Reading mutations in a minibinder for an L,D-transpeptidase domain protein

The target is an L,D-TPase catalytic domain-containing protein from Methylocystaceae: MWKFLAQNRLAARIGLTFIIASCELVSPVYATVLIEVDLSRQRMFVHASKVNYNWPVSTARSGYETPAGDYEPIALERMHYSQKYDNAPMPYSIFFYGGYAIHGSNEIRSLGRPASHGCIRLSPGNAKLLYEMVELEGALISITGVPPSNSYHESESGRGKSGSQRAGVVDEGMEVFAPDF

The starting design is a helical minibinder of 92 residues: MSEEELEELAERVMEEVFRERFPEIPDISEEEFMYRAFYYNSRMMLREVLRRREENGNGNGDLSEEELRELFRERLERVADQLGDFYRSFYQ

Folding the sequences together gives this model.
């Protein structure tokens, strides 16, 4: 039942992947997308039946938290509008815990470092791709590590705003696009 | 049990749990969101059941209808708990 998949996700990520590959060398009919978010590296590793991806992400900045742990998607919304952040768009939202989601963001420049209020940001194209795979195949999500200091946010707040269309203005735009957390 | 019968069972259990846990949702868009979440999870449970049948060789024909109902119900009850908490934080 769900227990053997849910209770051992970290060990299952390493051991189950090898066991599945060993026991089902022929294509399994019902593959599950494995999503590994490394808070320390600000990267997402996606393991699907025919592809592997390594994508930059942006998770919670200093003062907020993207909760580490093992999750499964709870709900999918192709377009979600954040109630907390003035109806900010969250395209291709994959909710996994409370109001936390993986979603697309137009703020490409912040990818690779912590900049959100708690959600996991992807480029819009990567979010669309992930959403479509997850919608069909489901997912297991593992979030590990400890985020680096958010020098981007601290630098912005301690100095004049990054200029035109730069991180300063874009940071406020990213907060508008941030999830309900 | 055939795949068609499993799909019908999963749908019935989904509808039962949804009505029990969310008997009245005043906003139609909220109800649609909750229903879509249940539908997604019901389909993932169905895929898991079918996957187990393939891994066990001649399938999971040994699971009774009652055992399958409980399997689907257990997942959907957890989803309902998570959606209850998520929904409050989502609209609060």
């Amino acid at each position: 039942m769900w227990k053997f998949l849910a209770q051992n996700r970290l060990a299952a990520r390493i051991g189950l992947t090898f066991i599945i590959a060993s026991c089902e060398l022929v294509s399994p009919v019902y593959a599950t997308v494995l999503i590994e978010v490394d808070l320390s590296r600000q990267r997402m590793f996606v393991h699907a039946s025919k592809v592997n991806y390594n994508w930059p992400v942006s998770t919670a900045r200093s003062g907020y938290e993207t909760p580490a742990g093992d999750y499964e998607p709870i709900a999918l919304e192709r377009m979600h509008y954040s109630q907390k952040y003035d109806n900010a768009p969250m395209p291709y939202s994959i909710f996994f815990y409370g109001g936390y989601a993986i979603h697309g963001s137009n703020e490409i420049r912040s990818l690779g470092r912590p900049a959100s209020h708690g959600c996991i940001r992807l480029s819009p194209g990567n979010a669309k791709l992930l959403y479509e795979m997850v919608e069909l195949e489901g997912a297991l999500i593992s979030i590990t590590g400890v985020p680096p200091s958010n020098s981007y946010h601290e630098s912005e707040s301690g100095r004049g705003k990054s200029g035109s269309q730069r991180a300063g203005v874009v940071d406020e735009g990213m907060e508008v696009f941030a999830p309900d957390f | 049990m055939s795949e068609e019968e499993l799909e019908e069972l999963a749908e019935r259990v989904m509808e039962e749990v949804f009505r029990e846990r969310f008997p009245e949702i005043p906003d139609i868009s909220e109800e649609e969101f909750m229903y879509r979440a249940f539908y997604y999870n019901s389909r993932m449970m169905l895929r898991e059941v079918l996957r187990r049948r393939e891994e066990n060789g001649n399938g999971n024909g040994d699971l009774s209808e009652e055992e399958l109902r409980e399997l689907f119900r257990e997942r959907l009850e957890r989803v309902a708990d998570q959606l209850g908490d998520f929904y409050r934080s989502f609209y609060q």

The binder meets the site with its second and third helices. Helix 2 lies along the target's strand residues Ile74 to Glu77 and reaches its Tyr30, Leu136 and Glu137. Helix 3 meets the target's Glu72, Ile74, Gly98, Gly99 and Asp180. All structures and outcomes here are computed, and none has been checked by experiment.

Mutations are always in the binder. Each variant is made from, and compared with, the working design, which is the best so far and initially the starting sequence.

Problem. Suppose only variants predicted to improve binding are worth making. Does Q82R+L83A qualify?

Solution. It doesn't; predicted binding falls sharply. Gln82 and Leu83 in helix 3 both rest against the target's Ile74, and the variant cannot be placed with confidence. Alanine offers less hydrophobic surface and arginine adds charge beside a nonpolar residue, so either could be responsible.

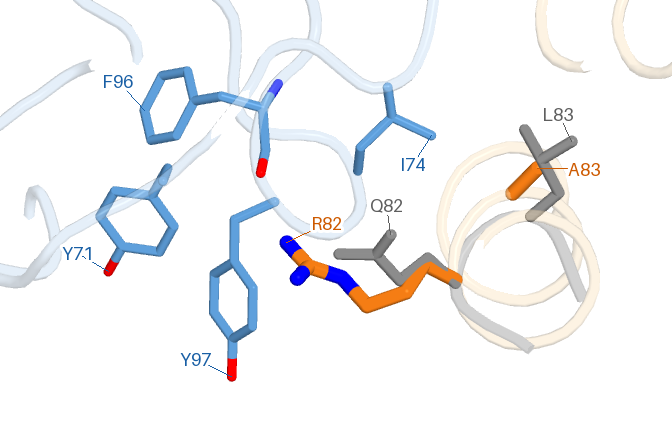
Q82R+L83A is laid onto the earlier pose near target Tyr71, Ile74, Phe96 and Tyr97, with old side chains gray, new ones orange and target residues blue. Dashes in these pictures mark polar contacts in a single prediction; the text goes by what most predictions agree on, which may be fewer bonds.

Problem. What happens to predicted binding in the N41Q+E55T variant?

Solution. It goes down, and the pose becomes uncertain. Asn41 in helix 2 hydrogen-bonds to the backbone of the target's Ile74, while Glu55 has no steady contact. Glutamine keeps the amide but adds a carbon, which may overshoot a partner fixed in the backbone. Threonine, a poorer helix former, could also contribute.

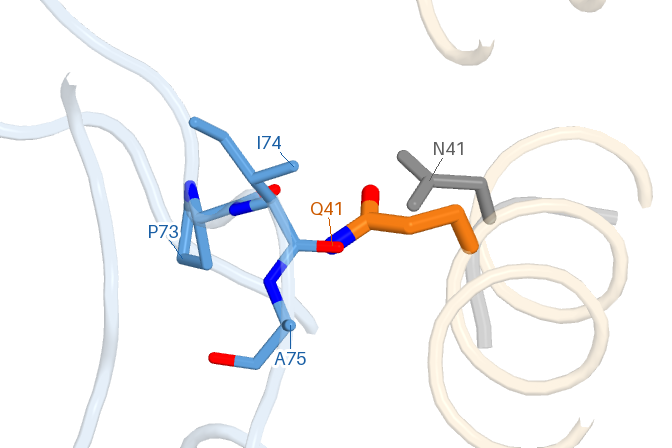
N41Q is laid onto the earlier pose beside target Pro73, Ile74 and Ala75.

Problem. Is binding expected to get better or worse with L83F?

Solution. Much worse. Leu83 packs against the target's Ile74, and phenylalanine alone is enough to leave no reliable pose. Both side chains are hydrophobic, so the likely problem is shape: a rigid ring may not fit where branched leucine does.

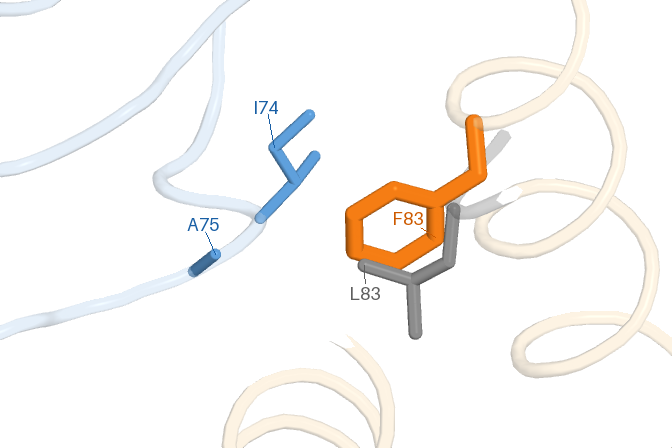
L83F is shown with target Ile74 and Ala75.

Problem. True or false: relative to the working design, E54Q+S89I is predicted to favor binding.

Solution. False; it is predicted to disfavor binding. Glu54 in helix 2 lies against the target's Tyr30, and Ser89 in helix 3 has no steady partner. One mutation removes a charge and the other adds branched bulk, but without a dependable pose their effects cannot be separated.

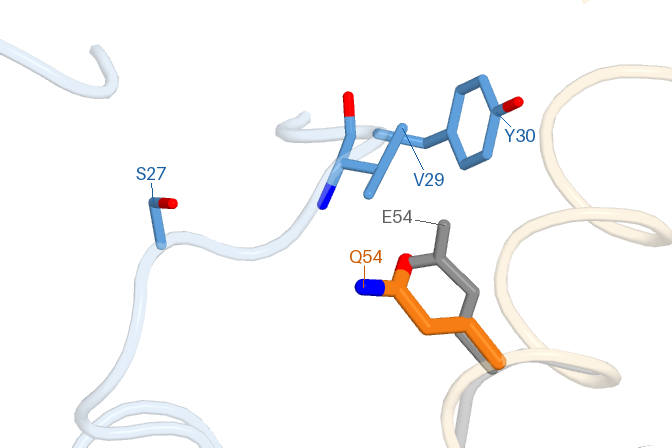
E54Q is laid onto the earlier pose near target Ser27, Val29 and Tyr30.

Problem. Does E3A+E74I make the modelled binder stickier to the target?

Solution. No, it is predicted to be about equally sticky. Binder positions 3 (helix 1) and 74 (helix 3) make no steady target contact before or after. The pose shifts and the binder's Arg47 gains a hydrogen bond to the backbone of the target's Glu137, without a net benefit. The working design is unchanged.

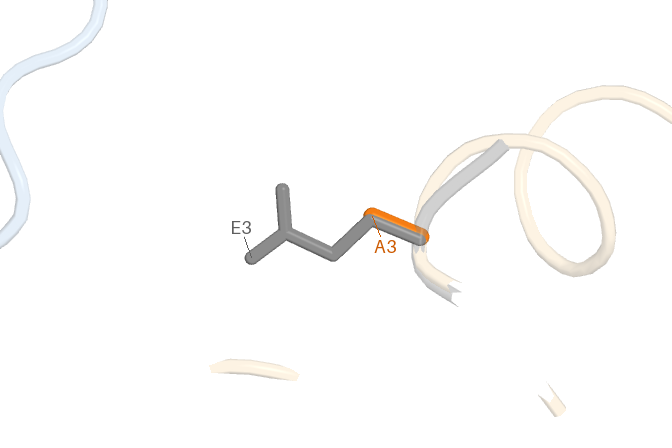
E3A is shown with the old binder laid onto the new pose and no target residue close enough to draw.

Problem. If the budget covers only predicted improvements, does S89Y qualify?

Solution. It doesn't; predicted binding goes down. Ser89 has no steady contact, and the much larger tyrosine only grazes the target's Pro179. The pose moves, and the binder's Arg47 again bonds to the target's Glu137 backbone. As with isoleucine here, extra bulk brings no evident reward, though the contacts do not explain the decline.

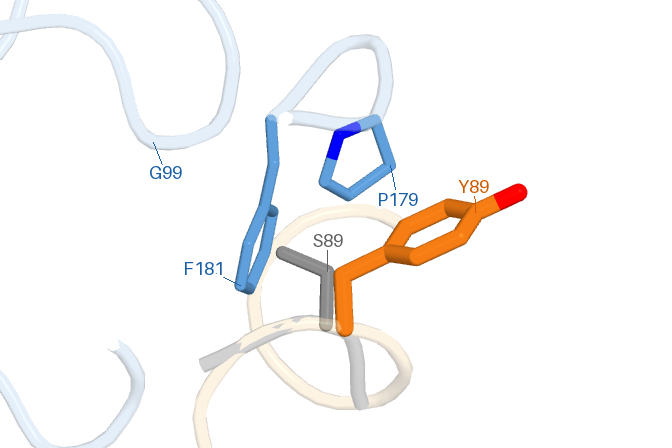
S89Y is shown with target Gly99, Pro179 and Phe181.

Problem. What happens to predicted binding with R52L+L71F?

Solution. It goes up, and this variant becomes the working design. Neither position 52 in helix 2 nor position 71 in helix 3 touches the target steadily, before or after, so direct contacts do not explain the gain. The pose shifts, perhaps because the new hydrophobic side chains alter how the binder's helices sit together.

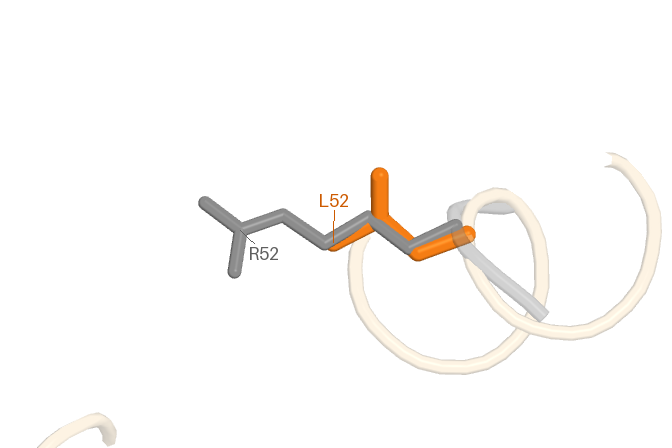
R52L is shown with the old binder laid onto the new pose and no target residue close enough to draw.

Problem. Would you expect better or worse binding from E48D?

Solution. Predicted binding is far worse. Neither glutamate nor aspartate at this helix 2 position holds a steady target contact. However, the pose shifts, and neighboring Arg47 loses the hydrogen bond it makes in the working design to the backbone of the target's Ala31. Aspartate keeps the charge but is shorter and less suited to a helix, so it may disturb how Arg47 is presented.

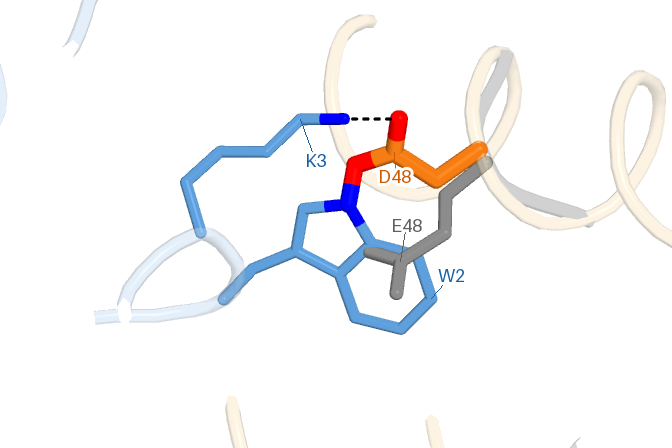
E48D is shown near target Trp2 and Lys3, with the old binder laid onto the new pose.

Problem. True or false: F86L is predicted to favor binding over the working design.

Solution. True, by a wide margin, and Leu86 is carried forward. Phe86 in helix 3 packs against the target's Phe95, Gly98 and Gly99, whereas leucine keeps only Phe95. The pose shifts and two salt bridges disappear, binder Arg36 to target Glu77 and binder Arg75 to target Glu72. The smaller hydrophobic side chain may let the helix settle more comfortably, outweighing the lost contacts.

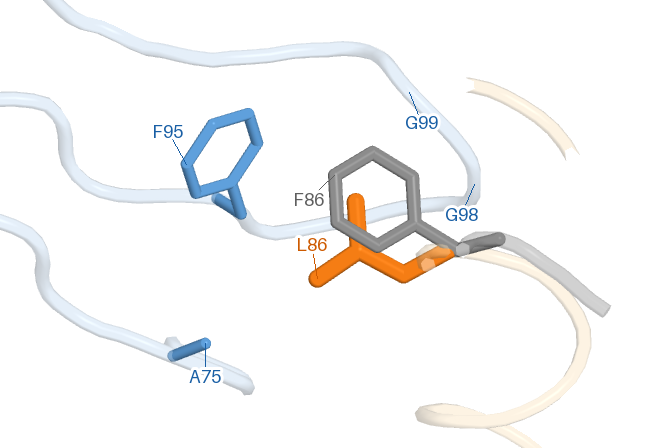
F86L is shown with target Ala75, Phe95, Gly98 and Gly99.

Problem. Is M44I+L83D expected to make the binder stickier?

Solution. No, predicted binding is far weaker, with no trustworthy pose. In the working design, Met44 in helix 2 lies against the target's Glu137 and Gly138, and Leu83 against its Ile74. Aspartate would press a charge onto a hydrophobic partner, a plausible cause given that no replacement for Leu83 has fared well. The stiffer, branched isoleucine at 44 may add to the loss.

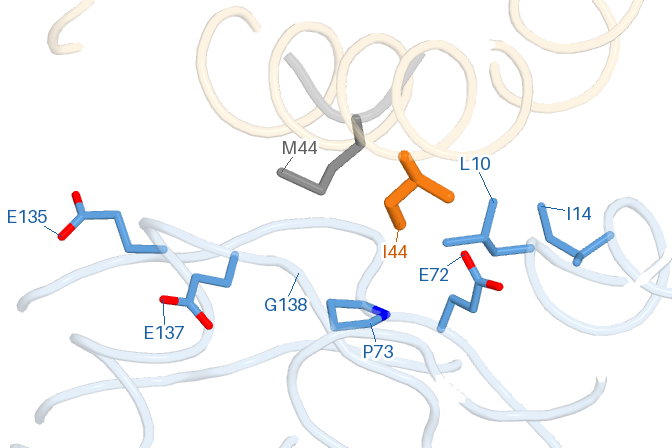
M44I is shown with nearby target residues including Pro73, Glu135, Glu137 and Gly138.

Problem. Does A37L+L50V earn a place on a shortlist of predicted improvements?

Solution. It doesn't; computed binding drops steeply and the pose is unresolved. Both positions are in helix 2, with Ala37 against the target's Ala75 and Leu50 against its Tyr30. Contact between two alanines suggests little room for leucine, while valine may fall short of the tyrosine. Either mismatch could account for the result.

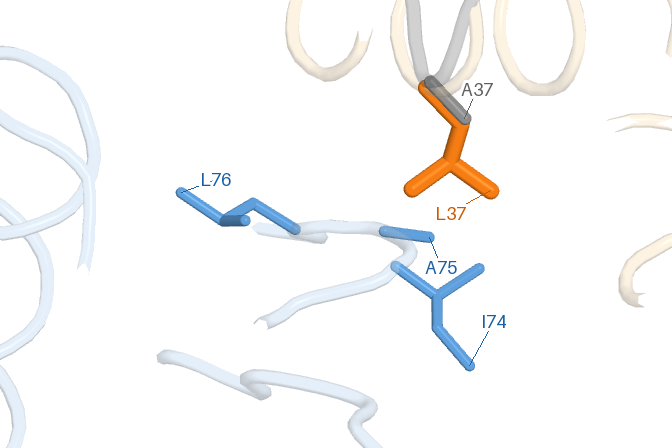
A37L is laid onto the earlier pose beside target Ile74, Ala75 and Leu76.

Problem. How does predicted binding respond to R36K+R51N?

Solution. It falls a long way, and no clear pose emerges. Of these helix 2 residues, Arg36 no longer has a steady partner, while Arg51 packs against the target's Tyr30. Lysine preserves the charge, but asparagine lacks arginine's long, flat-ended side chain, which suits an aromatic ring. That makes R51N the likelier cause, although it is not tested alone.

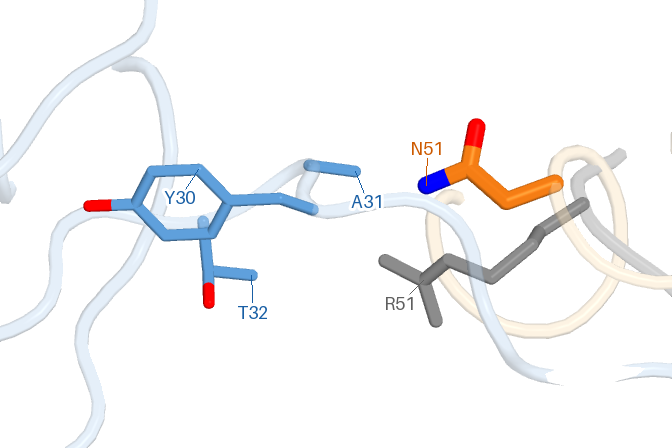
R51N is shown with target Tyr30, Ala31 and Thr32.

Problem. Does the prediction get better or worse with Y40L+E55L?

Solution. Much worse, and the binder's placement becomes doubtful. Tyr40 in helix 2 packs against the target's Pro73 and Leu76, while Glu55 has no steady contact. Leucine may lack the reach and flat face to cover both target residues. Position 55 has now changed in two losing pairs, so it cannot be cleared either.

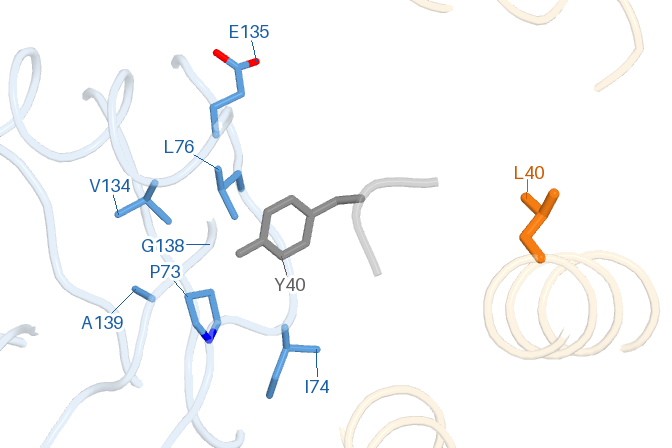
Y40L is laid onto the earlier pose near target residues including Pro73, Leu76 and Val134.

Problem. True or false: compared with the working design, F90R should favor modelled binding.

Solution. False; it strongly disfavors predicted binding and leaves no convincing pose. In the working design, Phe90 in helix 3 packs against the target's His80 and Phe95. Arginine replaces a nonpolar side chain with a long, charged one, which is probably costly to shield from water between these rings.

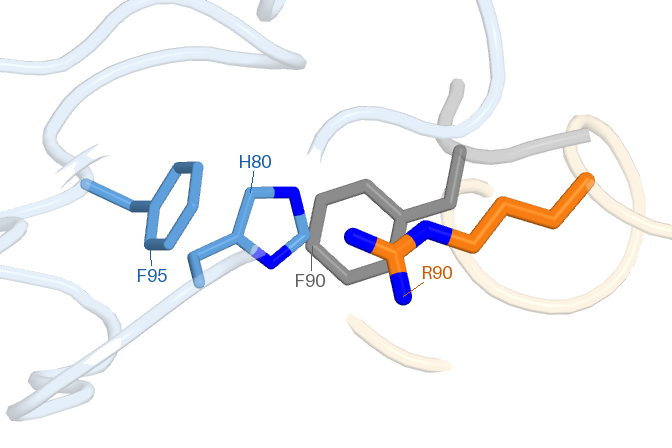
F90R is laid onto the earlier pose beside target His80 and Phe95.

Problem. Does S29E+L68I give a stickier binder in the prediction?

Solution. No, predicted stickiness is about the same, and the mutations are not kept. Position 29 in helix 2 and position 68 in helix 3 remain without steady target contacts. The pose shifts and restores the salt bridge from binder Arg36 to target Glu77, further evidence that this charge pair adds little.

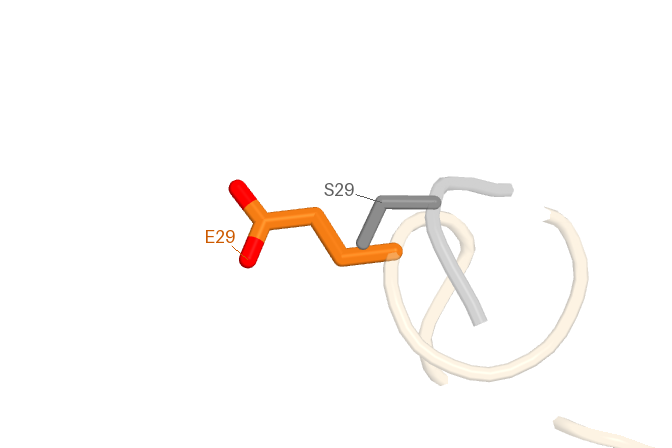
S29E is shown with no target residue close enough to draw.

Problem. With funds only for variants predicted to bind better, does R47Q+E54M qualify?

Solution. It doesn't; expected binding is far lower, and the pose is indeterminate. Arg47 packs against the target's Tyr30 and Glu137 and hydrogen-bonds to its Ala31 backbone, while Glu54 also touches Tyr30. Glutamine is shorter than arginine and uncharged, so it probably cannot span those partners. Glu54 is also replaced in an earlier losing pair, so it may share responsibility.

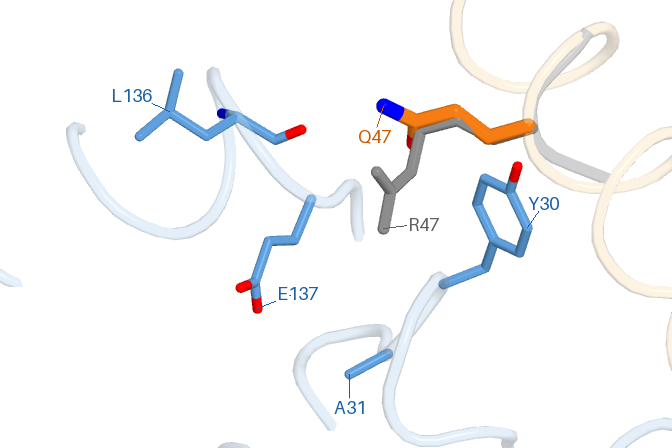
R47Q is laid onto the earlier pose near target Tyr30, Ala31, Leu136 and Glu137.

Problem. What happens to computed binding in the G84D+F90L variant?

Solution. It goes up, and both helix 3 mutations join the working design. Leu90 keeps phenylalanine's contacts with the target's His80 and Phe95 and adds its Asp180; position 84 has no steady contact either way. As the pose shifts, binder Phe33 reaches target Phe95, and binder Asp85 and Ser89 reach target Phe177, while Met44 leaves the target's Glu137 and Gly138. Unlike arginine, leucine keeps position 90 nonpolar, but replacing flexible Gly84 may also steady the helix, so the credit stays with the pair.

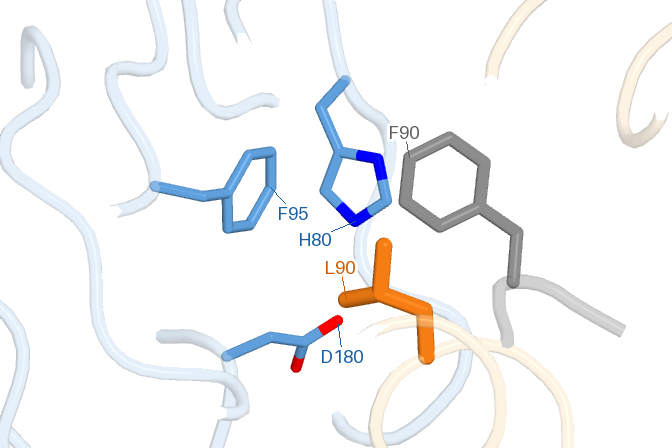
F90L is shown with target His80, Phe95 and Asp180.

Problem. Is predicted binding better or worse with E48D+R75H?

Solution. Far worse, with no pose that can be relied on. Neither Glu48 in helix 2 nor Arg75 in helix 3 has a steady target contact in the working design, so direct contacts offer no explanation. E48D alone is already very damaging in an earlier background, making it the main suspect, though histidine's part is unknown.

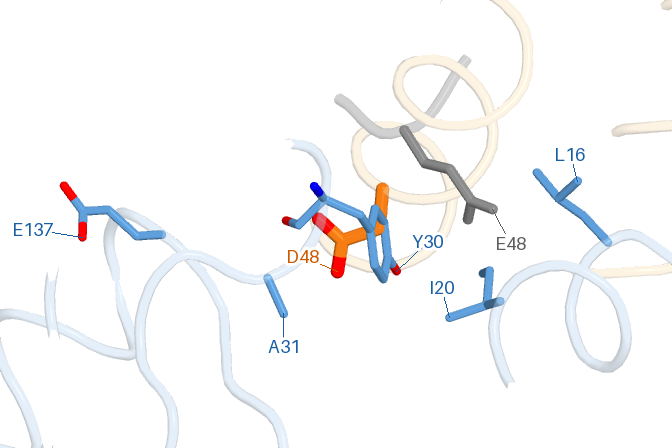
E48D is laid onto the earlier pose near target Leu16, Ile20, Tyr30, Ala31 and Glu137.

The best design overall carries R52L+L71F+G84D+F86L+F90L, has a confidently modelled interface, and is predicted to bind far better than the start: MSEEELEELAERVMEEVFRERFPEIPDISEEEFMYRAFYYNSRMMLREVLRLREENGNGNGDLSEEELREFFRERLERVADQLDDLYRSLYQ

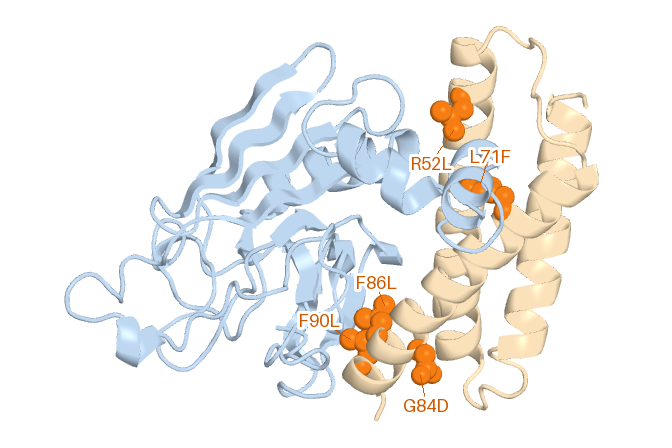
The final complex has the target in pale blue, the binder in pale orange and the side chains that differ from the start as orange spheres.

Against this target, the predictions favor closely fitted hydrophobic side chains on helix 3. Leucine suits binder position 83 against the target's Ile74, position 86 against its Ile74 and Phe95, and position 90 against its His80, Phe95 and Asp180. Binder Gln82 also covers target Ile74, while Asp85, Arg88 and Ser89 lie against target Phe177.

On helix 2, the favored design keeps Phe33 against target Ala75, Glu77 and Phe95, small Ala37 against target Ala75, aromatic Tyr40 against target Pro73 and Leu76, and the short amide of Asn41 bonded to the target's Ile74 backbone. Long Arg47 and Arg51 attend the target's Tyr30, with Arg47 now bonding to its backbone. Evidence for these choices comes from the modelled contacts and paired mutations, so individual requirements are less certain.

The predictions most clearly disfavor phenylalanine at binder positions 83 and 86, arginine at 90, aspartate at 48 and, less strongly, tyrosine at 89. Salt bridges to the target's Glu72 and Glu77 appear dispensable, and are not worth preserving at the expense of a good hydrophobic fit.